# Side-chain swaps in a nanobody against a Mobiluncus nucleotidyltransferase

The target is a nucleotidyltransferase from Mobiluncus.

Target sequence, possibly one domain of the protein: MQERLLRPLQEKPRETLKRNLDKVRAFLDCAHVTHPRVFGSVAQGEDRVDSDIDFLVVLPEGIGLMGKNRIREGLEDILGVPVDVVSDTPFTAGALDQARSEAVELGRIA

Starting nanobody, numbered sequentially like the target: QVQLVESGGGLVQVGGSLRLSCVVSGSDFSNSIVGWYRQAPGKRREMVADIFIDGGTEYAGSVKGRFTISRDNAKKTSYLQMNNVKPEDTGVYYCRLLDGRIYWGQGTQVTVSS

A model of the two together, with the target as the first chain:
């Protein structure tokens, strides 16, 4: 933990994601999270050092908000950057149209 | 510009009730998903409740049965009714809007006193 108390790296979250892509994939696979994509500023190359990473994913059925919180926290533990997790479900049609159109497959970040 | 303004926070006794409001401007609102999050001192911000476009809801297990999220599309407002509050409900409560992008409010403080 002591290295976390030093001045944070000035790298943008997109670069942080690239560096940790294998760990992120492994974690999501173990959690049965599929179709991982990113949207928002990271996907568009508009991210700043203080930007969040917004993930668009398909979650296991019945996972609930407790499970969604655990996935978000797991990603934050890997990345050291604030993360938001959005579920791509039929209930979110319309609200997610722009997010889906902006989304970049996780494999293409690499 | 999308703006979210939370209100209704304050001091509440254990077992009491409090209603939070989130008023949204600069968005259609009716085509958005609204969430409530909270952050206790020294802890991460956590999801508390979501309300979807069709009115369907999800709750964190720690608040299910005690908190109720609702929306009034005509007023562009989401409410979080907090009943039977516990000390662990203390924290800053944030409104989150998903409308193409993610938007956050400034937060409103809830303090549960024994």
């Amino acid at each position: 933990m002591q290295e976390r108390l030093l001045r944070p790296l000035q790298e943008k979250p997109r670069e942080t994601l690239k560096r940790n892509l294998d760990k992120v994939r492994a974690f999501l696979d173990c959690a049965h999270v599929t179709h991982p994509r990113v949207f928002g500023s990271v996907a568009q190359g508009e991210d700043r050092v203080d930007s969040d990473i917004d993930f668009l994913v398909v979650l296991p059925e019945g996972i609930g908000l407790m499970g969604k919180n655990r996935i978000r926290e797991g990603l934050e533990d890997i990345l050291g950057v604030p993360v938001d997790v959005v579920s791509d479900t039929p209930f979110t049609a319309g609200a997610l149209d722009q997010a889906r159109s902006e989304a970049v497959e996780l494999g293409r970040i690499a | 510009q999308v703006q979210l303004v939370e209100s209704g926070g304050g001091l509440v006794q254990v077992g009491g009730s409090l209603r939070l409001s989130c008023v949204v401007s600069g968005s259609d609102f009716s085509n958005s998903i609204v969430g409530w999050y909270r952050q206790a001192p020294g802890k991460r911000r956590e999801m508390v409740a979501d309300i979807f476009i069709d009115g369907g809801t999800e709750y964190a297990g720690s608040v299910k049965g005690r908190f109720t999220i609702s929306r009034d599309n005509a007023k562009k407002t989401s409410y979080l009714q907090m009943n039977n509050v516990k000390p662990e409900d203390t924290g800053v409560y944030y409104c989150r809007l998903l409308d193409g992008r993610i938007y956050w409010g400034q937060g409103t403080q809830v303090t549960v006193s024994s």

None of these binders has been made or assayed, so every structure and binding effect here is a prediction.

## Variant 1

Two swaps in the binder's CDR3 loop change arginine 96 to leucine and leucine 98 to phenylalanine. Arg96 forms a salt bridge with target Asp84, and Leu98 rests against target Val86 and Leu96.

The variant is predicted to bind much more weakly, so the starting design remains the parent. No reliable binding pose emerges. The missing charge, crowding by the ring, or both could be responsible.

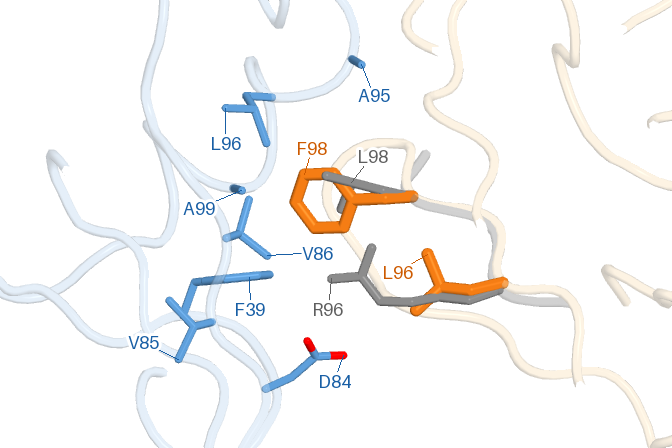
Arginine 96 to leucine and leucine 98 to phenylalanine, overlaid on the parent's pose near target Asp84, Val86 and Leu96, with old side chains gray, new ones orange and target residues blue. The close-ups each come from a single predicted structure, whose polar contacts are dashed; the description keeps to bonds found in a majority of the models.

## Variant 2

In CDR2, the swaps are glutamate 58 to leucine and tyrosine 59 to glutamate. Glu58 lies against target Leu65 and pairs with target Lys68, while Tyr59 only grazes Leu65.

Together they are expected to hurt badly, and both are dropped. The complex is too uncertain to read, but an acid one position along may be no substitute for the one facing Lys68.

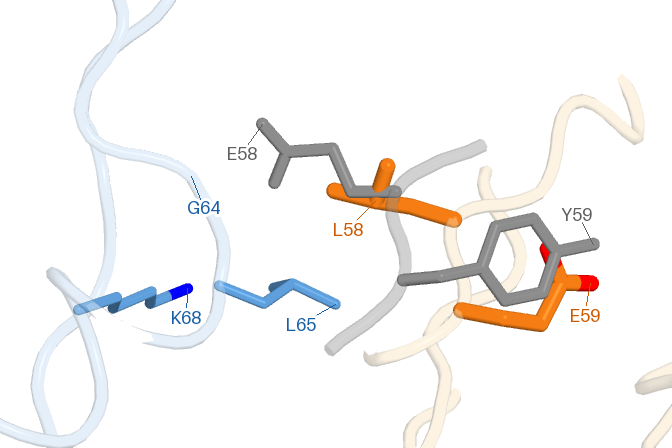
Glutamate 58 to leucine and tyrosine 59 to glutamate, with target Gly64, Leu65 and Lys68.

## Variant 3

This variant changes serine 32 to leucine in CDR1 and isoleucine 53 to alanine in CDR2. Ser32 brushes target Ala95, and Ile53 sits against it.

Predicted binding is about the same, and the parent stays. Leu32 now meets Ala95, but Ala53 makes no lasting contact and binder Ile33 also lets go of Ala95. The hydrophobic gains and losses seem to cancel.

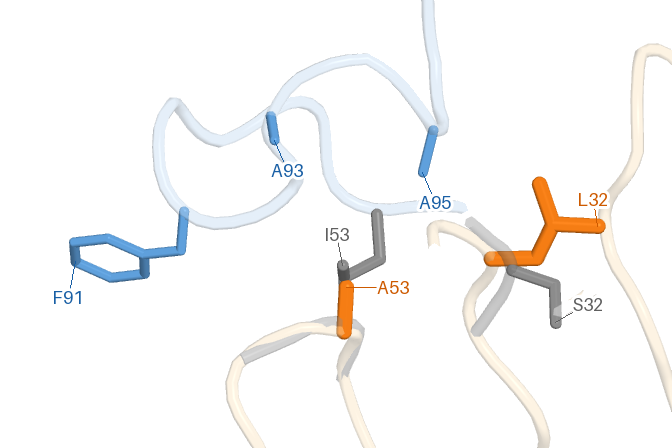
Serine 32 to leucine and isoleucine 53 to alanine, with target Phe91, Ala93 and Ala95.

## Variant 4

CDR3 takes leucine 98 to tyrosine and glycine 100 to tryptophan. Leu98 contacts target Val86 and Leu96, and Gly100 makes a backbone-to-backbone hydrogen bond with target Ala95.

This pair is predicted to bind far more weakly and is discarded. It has no dependable pose. Where the two backbones approach so closely, there is probably little room for added rings.

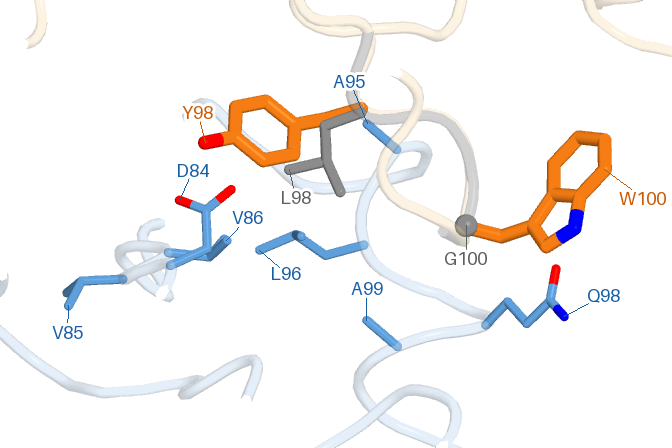
Leucine 98 to tyrosine and glycine 100 to tryptophan, overlaid on the parent's pose near target Val86, Ala95 and Leu96.

## Variant 5

The one swap is asparagine 31 to isoleucine, in CDR1. Asn31 has only a glancing contact with target Ala95.

The swap is expected to hurt and is not kept. The placement of the binder becomes uncertain, which the loss of so marginal a contact does not explain.

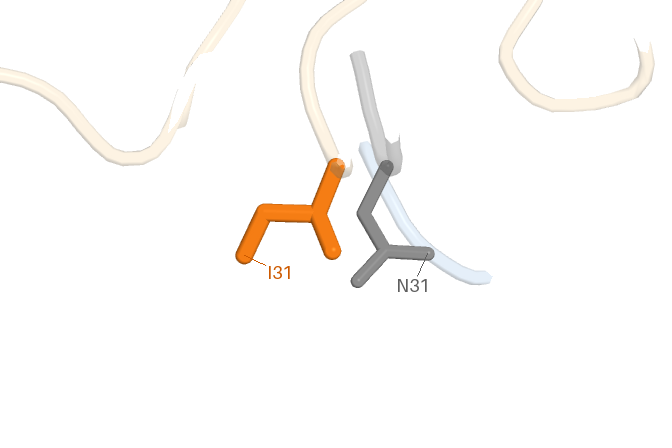
Asparagine 31 to isoleucine, with no target residue near enough to be drawn.

## Variant 6

Here CDR3 changes by arginine 101 to asparagine. Arg101 lies over target Gly40 and forms salt bridges with target Glu46 and Glu102.

Much weaker binding is predicted, and Arg101 stays. No convincing pose is found. Short, neutral asparagine presumably lacks both the reach and the charge to engage the two acids.

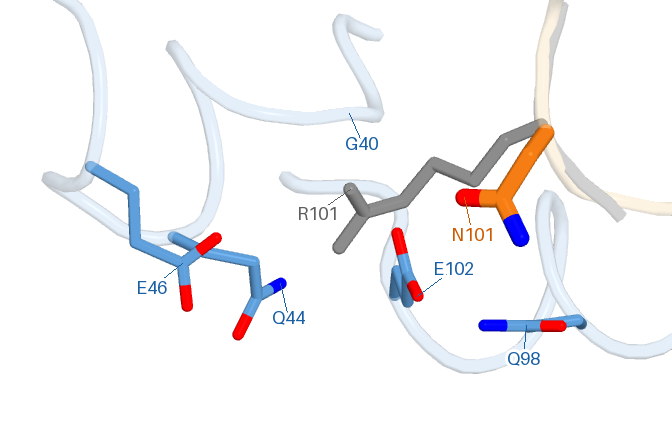
Arginine 101 to asparagine, overlaid on the parent's pose near target Gly40, Glu46 and Glu102.

## Variant 7

The swap is glutamate 58 to tyrosine, at the CDR2 position that touches target Leu65 and pairs with target Lys68.

It is expected to hurt severely, so the parent is unchanged. The variant settles into no clear pose. A ring could in principle cover Leu65, but it is bulkier and offers no negative charge near the lysine.

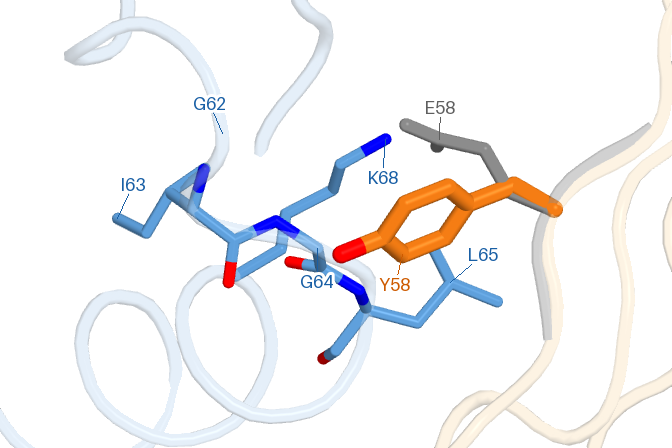
Glutamate 58 to tyrosine, overlaid on the parent's pose near target Gly64, Leu65 and Lys68.

## Variant 8

In CDR1, isoleucine 33 to valine removes one carbon from a side chain that contacts target Thr92 and Ala95.

The variant is predicted to bind more tightly and becomes the parent. Val33 keeps Thr92 and gives up Ala95. A lost contact does not account for the gain, though the smaller residue may let nearby loops sit more comfortably.

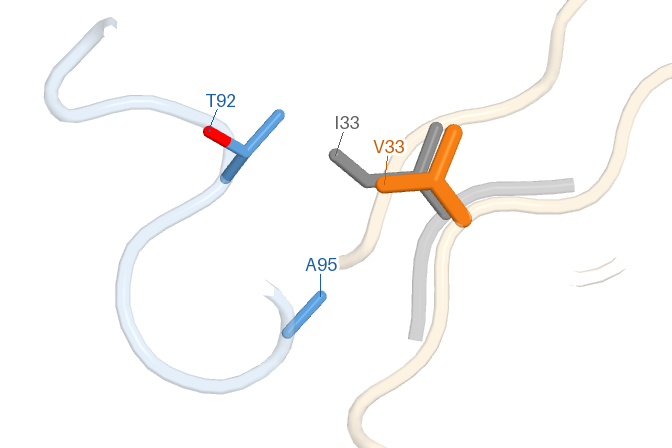
Isoleucine 33 to valine, with target Thr92 and Ala95.

## Variant 9

This CDR3 swap is arginine 96 to tyrosine, replacing the salt-bridge partner of target Asp84.

The change is expected to hurt, and Arg96 is retained. Tyr96 finds no stable contact. Binder Arg45, in the framework, takes over Asp84 and hydrogen-bonds to the backbone of target Val83, but comes close to the like charge of target Arg72. Binder Arg44 loses its salt bridge to target Glu76, and binder Gly100 loses a backbone bond to target Ala99. Asp84 thus finds another partner, apparently at a cost elsewhere.

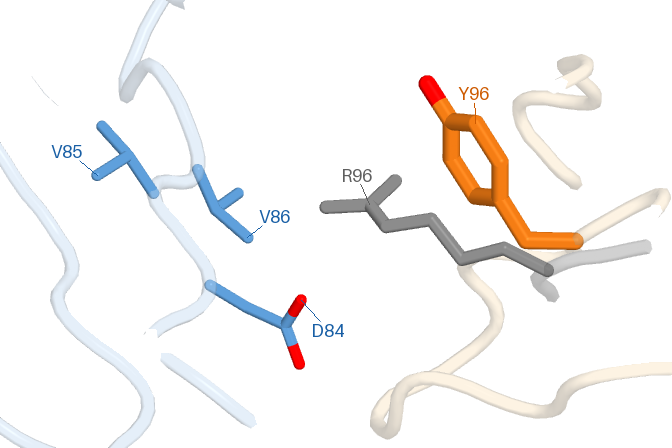
Arginine 96 to tyrosine, with target Asp84, Val85 and Val86.

## Variant 10

The binder's CDR2 takes aspartate 54 to leucine. The aspartate only skims target Phe91.

Although leucine looks a natural neighbor for a ring, the variant is predicted to bind much more weakly and is set aside. Its pose is unreliable, and the contacts give no reason. Aspartate may help shape the CDR2 turn.

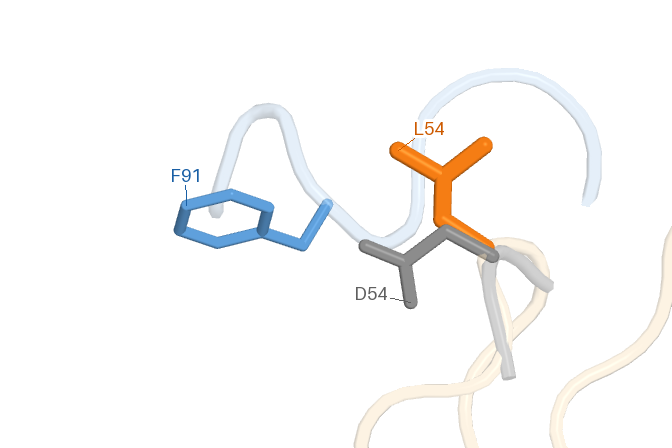
Aspartate 54 to leucine, overlaid on the parent's pose near target Phe91.

## Variant 11

Three swaps come together: aspartate 50 to asparagine and aspartate 54 to glutamate in CDR2, and arginine 96 to glutamine in CDR3. Binder Asp50 pairs with target Lys68, binder Asp54 grazes target Phe91, and Arg96 pairs with target Asp84.

Weaker binding is predicted, and none is kept. There is no trustworthy pose. Neutralizing two salt-bridge partners is a plausible cause, though the three effects cannot be separated.

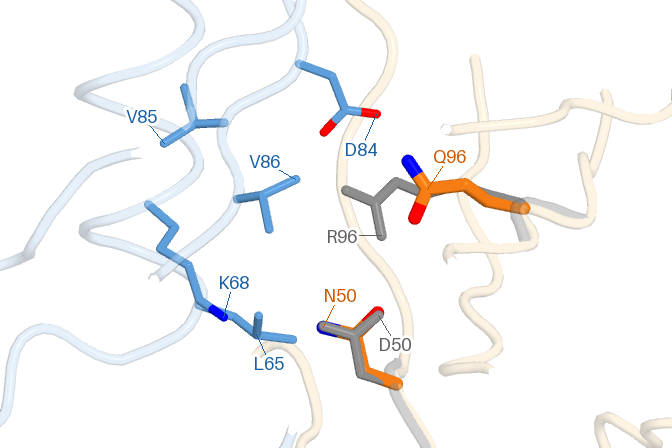
Aspartate 50 to asparagine and arginine 96 to glutamine, overlaid on the parent's pose near target Lys68 and Asp84.

## Variant 12

The swaps are phenylalanine 52 to glycine and isoleucine 53 to leucine in CDR2, with aspartate 99 to tyrosine in CDR3. Phe52 rests on target Thr92 and Ile53 on target Ala95, which Asp99 just reaches.

The set is expected to help, and all three pass into the new parent. The new contacts are all light: Gly52 with target Phe91, Leu53 with target Phe91, Thr92 and Gly94, and Tyr99 with Ala95. They do not explain the gain. Less bulk in CDR2, or less charge beside a nonpolar patch, might contribute.

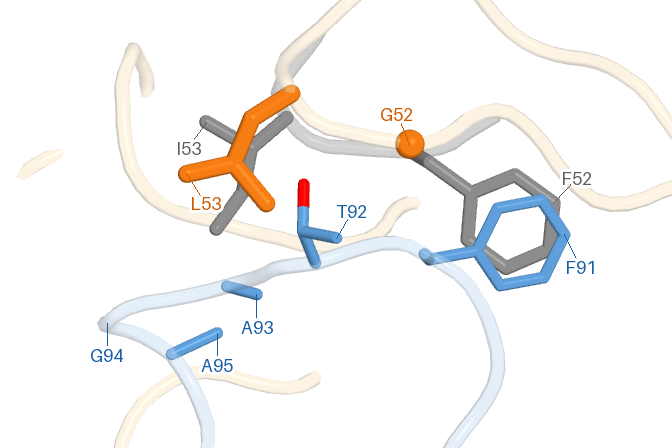
Phenylalanine 52 to glycine and isoleucine 53 to leucine, with target Phe91, Thr92, Gly94 and Ala95.

## Variant 13

CDR2 takes aspartate 50 to glutamine, aspartate 54 to threonine and glutamate 58 to leucine. In this parent, Asp50 pairs with target Lys68, binder Asp54 has no lasting contact, and Glu58 lies against target Leu65.

The variant is predicted to bind more weakly, so the parent stands. Leu58 keeps Leu65 and Thr54 stays clear of the target, but Gln50 only brushes Leu65 and Lys68. Binder Met47 loses target Lys68 and Asn69, while binder Arg101 gains packing against target Glu102. Binder Arg96 now sits near Lys68, so removing the acids probably leaves two positive charges poorly compensated.

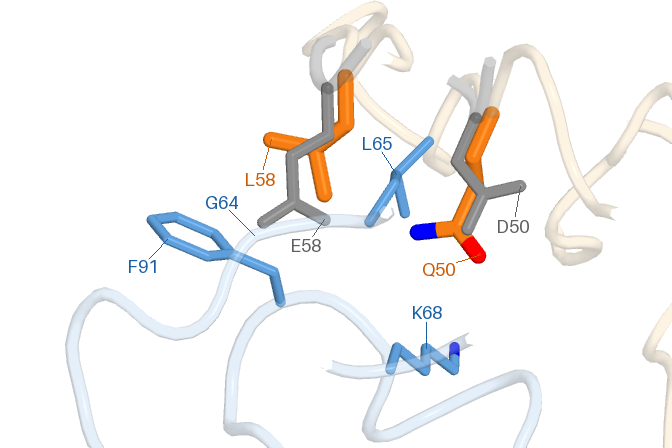
Aspartate 50 to glutamine and glutamate 58 to leucine, with target Gly64, Leu65 and Lys68.

## Variant 14

In CDR3, the swaps are arginine 96 to lysine and arginine 101 to asparagine. Arg96 pairs with target Asp84, and Arg101 covers target Gly40 while bridging target Glu46 and Glu102.

The pair is expected to hurt greatly and is dropped. No credible pose appears. Asn101 alone has a similar effect in variant 6, so this says little about lysine at position 96.

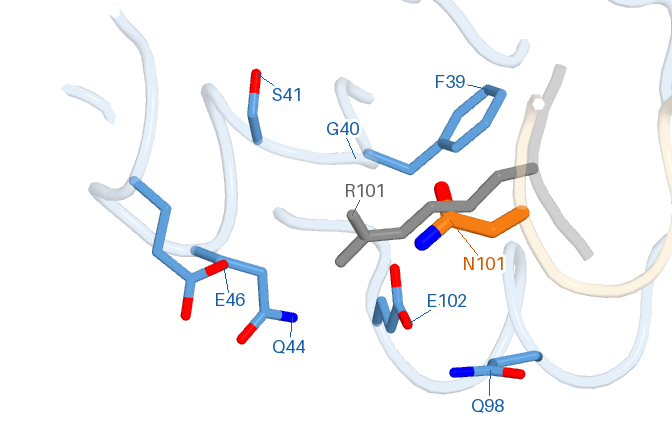
Arginine 101 to asparagine, with target Gly40, Glu46 and Glu102.

## Variant 15

Two CDR2 swaps change leucine 53 to proline and threonine 57 to valine. Leu53 lightly touches target Phe91, Thr92 and Gly94, and Thr57 makes no consistent contact.

Tighter binding is predicted, making this the parent. Pro53 nestles against target Thr92 and Ala93, and binder Glu58 gains contact with target Gly64, while Val57 stays off the target. Proline may stiffen the loop in a useful shape, but valine could contribute indirectly.

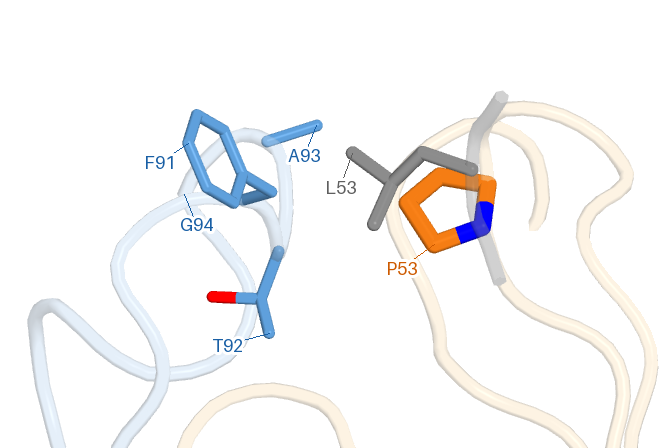
Leucine 53 to proline, with target Phe91, Thr92, Ala93 and Gly94.

## Variant 16

The swap is aspartate 50 to glutamate, in CDR2. In the current parent, Asp50 no longer pairs with target Lys68 and merely grazes target Leu65.

This is expected to help, and Glu50 is carried forward. It restores the salt bridge to Lys68, although binder Met47 loses its contact with that lysine. The extra methylene probably brings the charge back within reach.

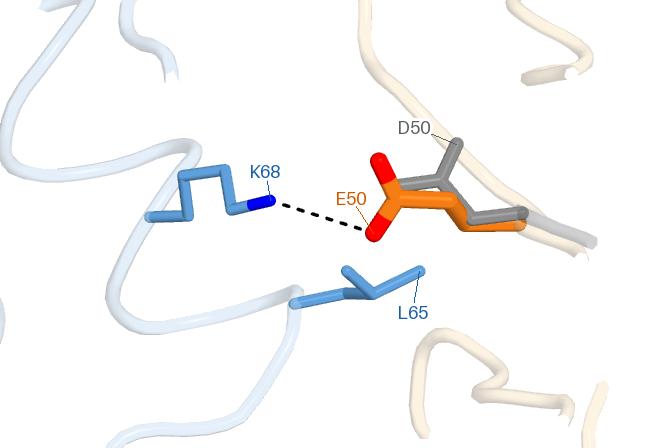
Aspartate 50 to glutamate, with target Leu65 and Lys68.

## Variant 17

Arginine 101 to glycine removes the CDR3 side chain that spans target Gly40, Glu46 and Glu102.

The variant is predicted to bind far more weakly, and the parent is kept. Gly101 holds no lasting contact, and binder Glu58 loses a hydrogen bond to the backbone of target Leu65. As with asparagine, the likely cost is leaving two acids without their partner.

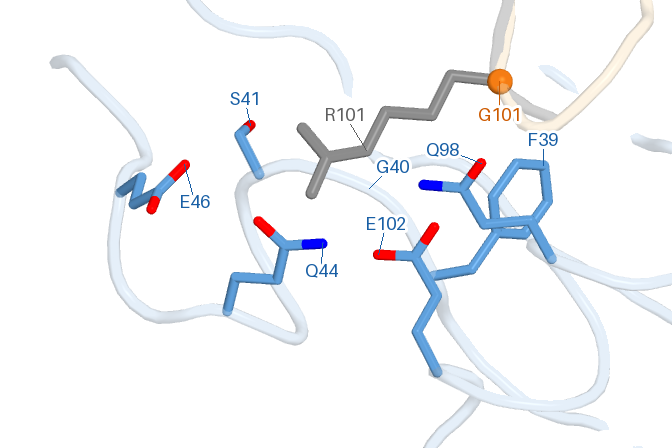
Arginine 101 to glycine, with target Gly40, Glu46 and Glu102.

## Variant 18

CDR3 takes isoleucine 102 to glutamate. Ile102 sits against target Phe39, Asp54, Asp84 and Val86.

A large loss of binding is predicted, so Ile102 stays. The pose cannot be trusted. Glutamate would give up hydrophobic contact with Phe39 and Val86 and put a negative charge beside two aspartates.

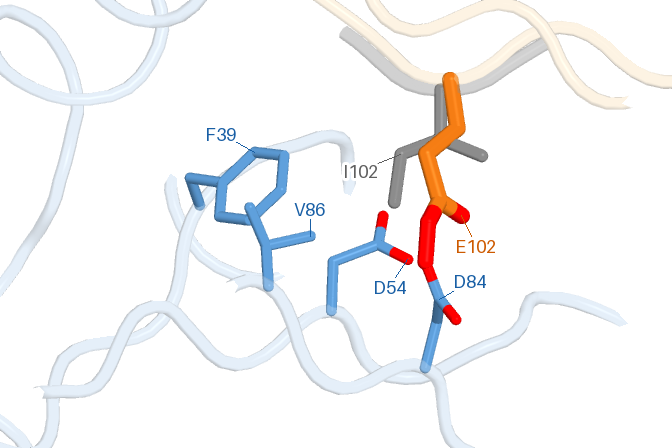
Isoleucine 102 to glutamate, with target Phe39, Asp54, Asp84 and Val86.

## Variant 19

The CDR3 swaps are leucine 98 to isoleucine and glycine 100 to serine. Leu98 contacts target Val86 and Leu96, and Gly100 hydrogen-bonds backbone to backbone with target Ala95 and Ala99.

These modest changes are expected to hurt considerably and are not adopted. Ile98 keeps Val86 but loses Leu96. Ser100 touches target Gln98 and forms neither backbone bond, and binder Glu58 loses its bond to the backbone of target Leu65. The loop seems to need a precise fit, though either swap could be the cause.

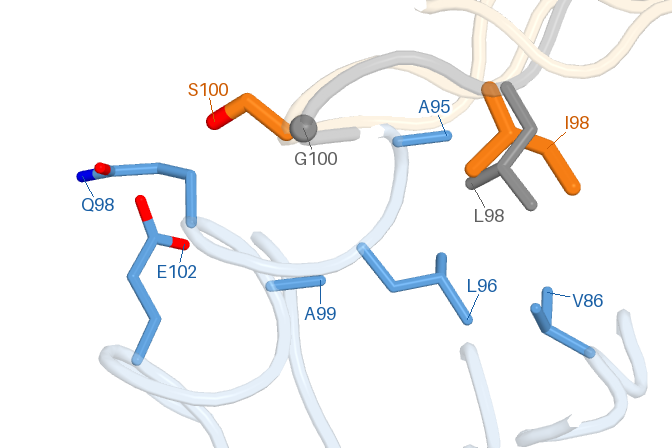
Leucine 98 to isoleucine and glycine 100 to serine, with target Val86, Ala95, Leu96, Gln98 and Ala99.

## What the target wants

The best design is variant 16, predicted to bind much more tightly than the start, with a confidently modelled interface. It carries Val33, Glu50, Gly52, Pro53, Val57 and Tyr99.

Final sequence: QVQLVESGGGLVQVGGSLRLSCVVSGSDFSNSVVGWYRQAPGKRREMVAEIGPDGGVEYAGSVKGRFTISRDNAKKTSYLQMNNVKPEDTGVYYCRLLYGRIYWGQGTQVTVSS

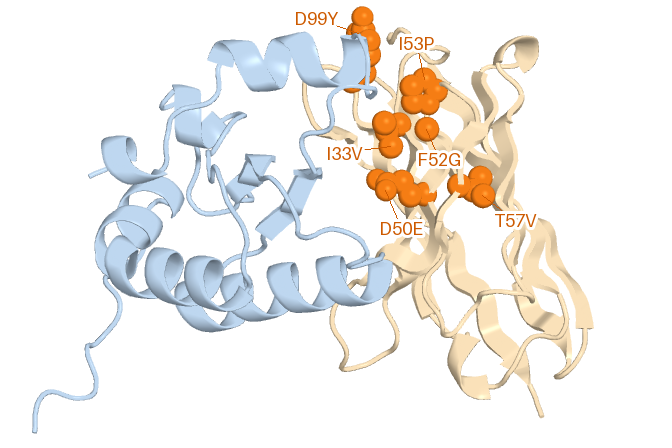
The whole final complex, with the target pale blue, the binder pale orange and side chains that differ from the start as orange spheres.

The predictions favor a CDR3 that meets the target's acids with positive charge: Arg96 for target Asp84, and Arg101 for target Glu46 and Glu102. They also favor aliphatic side chains, with Leu98 on target Val86 and Leu96, and Ile102 on target Phe39 and Val86. Gly100 brings the backbone close to target Ala95 and Ala99, and Tyr99 rests on Ala95.

In CDR2, they favor acids near target Lys68. Glu50 makes the salt bridge, while Glu58 holds target Gly64 and Leu65. Near target Thr92, compact residues at binder positions 33, 52 and 53 do well, although only Val33 is tried alone.

The framework also contributes, though no variant alters it. Binder Arg44 pairs with target Glu76 and Asp77, Arg45 hydrogen-bonds to target Arg72, and Met47 contacts target Leu65 and Asn69.

The predictions argue against neutralizing the CDR3 arginines or CDR2 acids, placing an acid at binder position 102, or reshaping positions 98 and 100, which are only changed alongside other swaps. They also disfavor isoleucine at binder position 31 and leucine at 54, so a residue with little target contact is not necessarily free to change.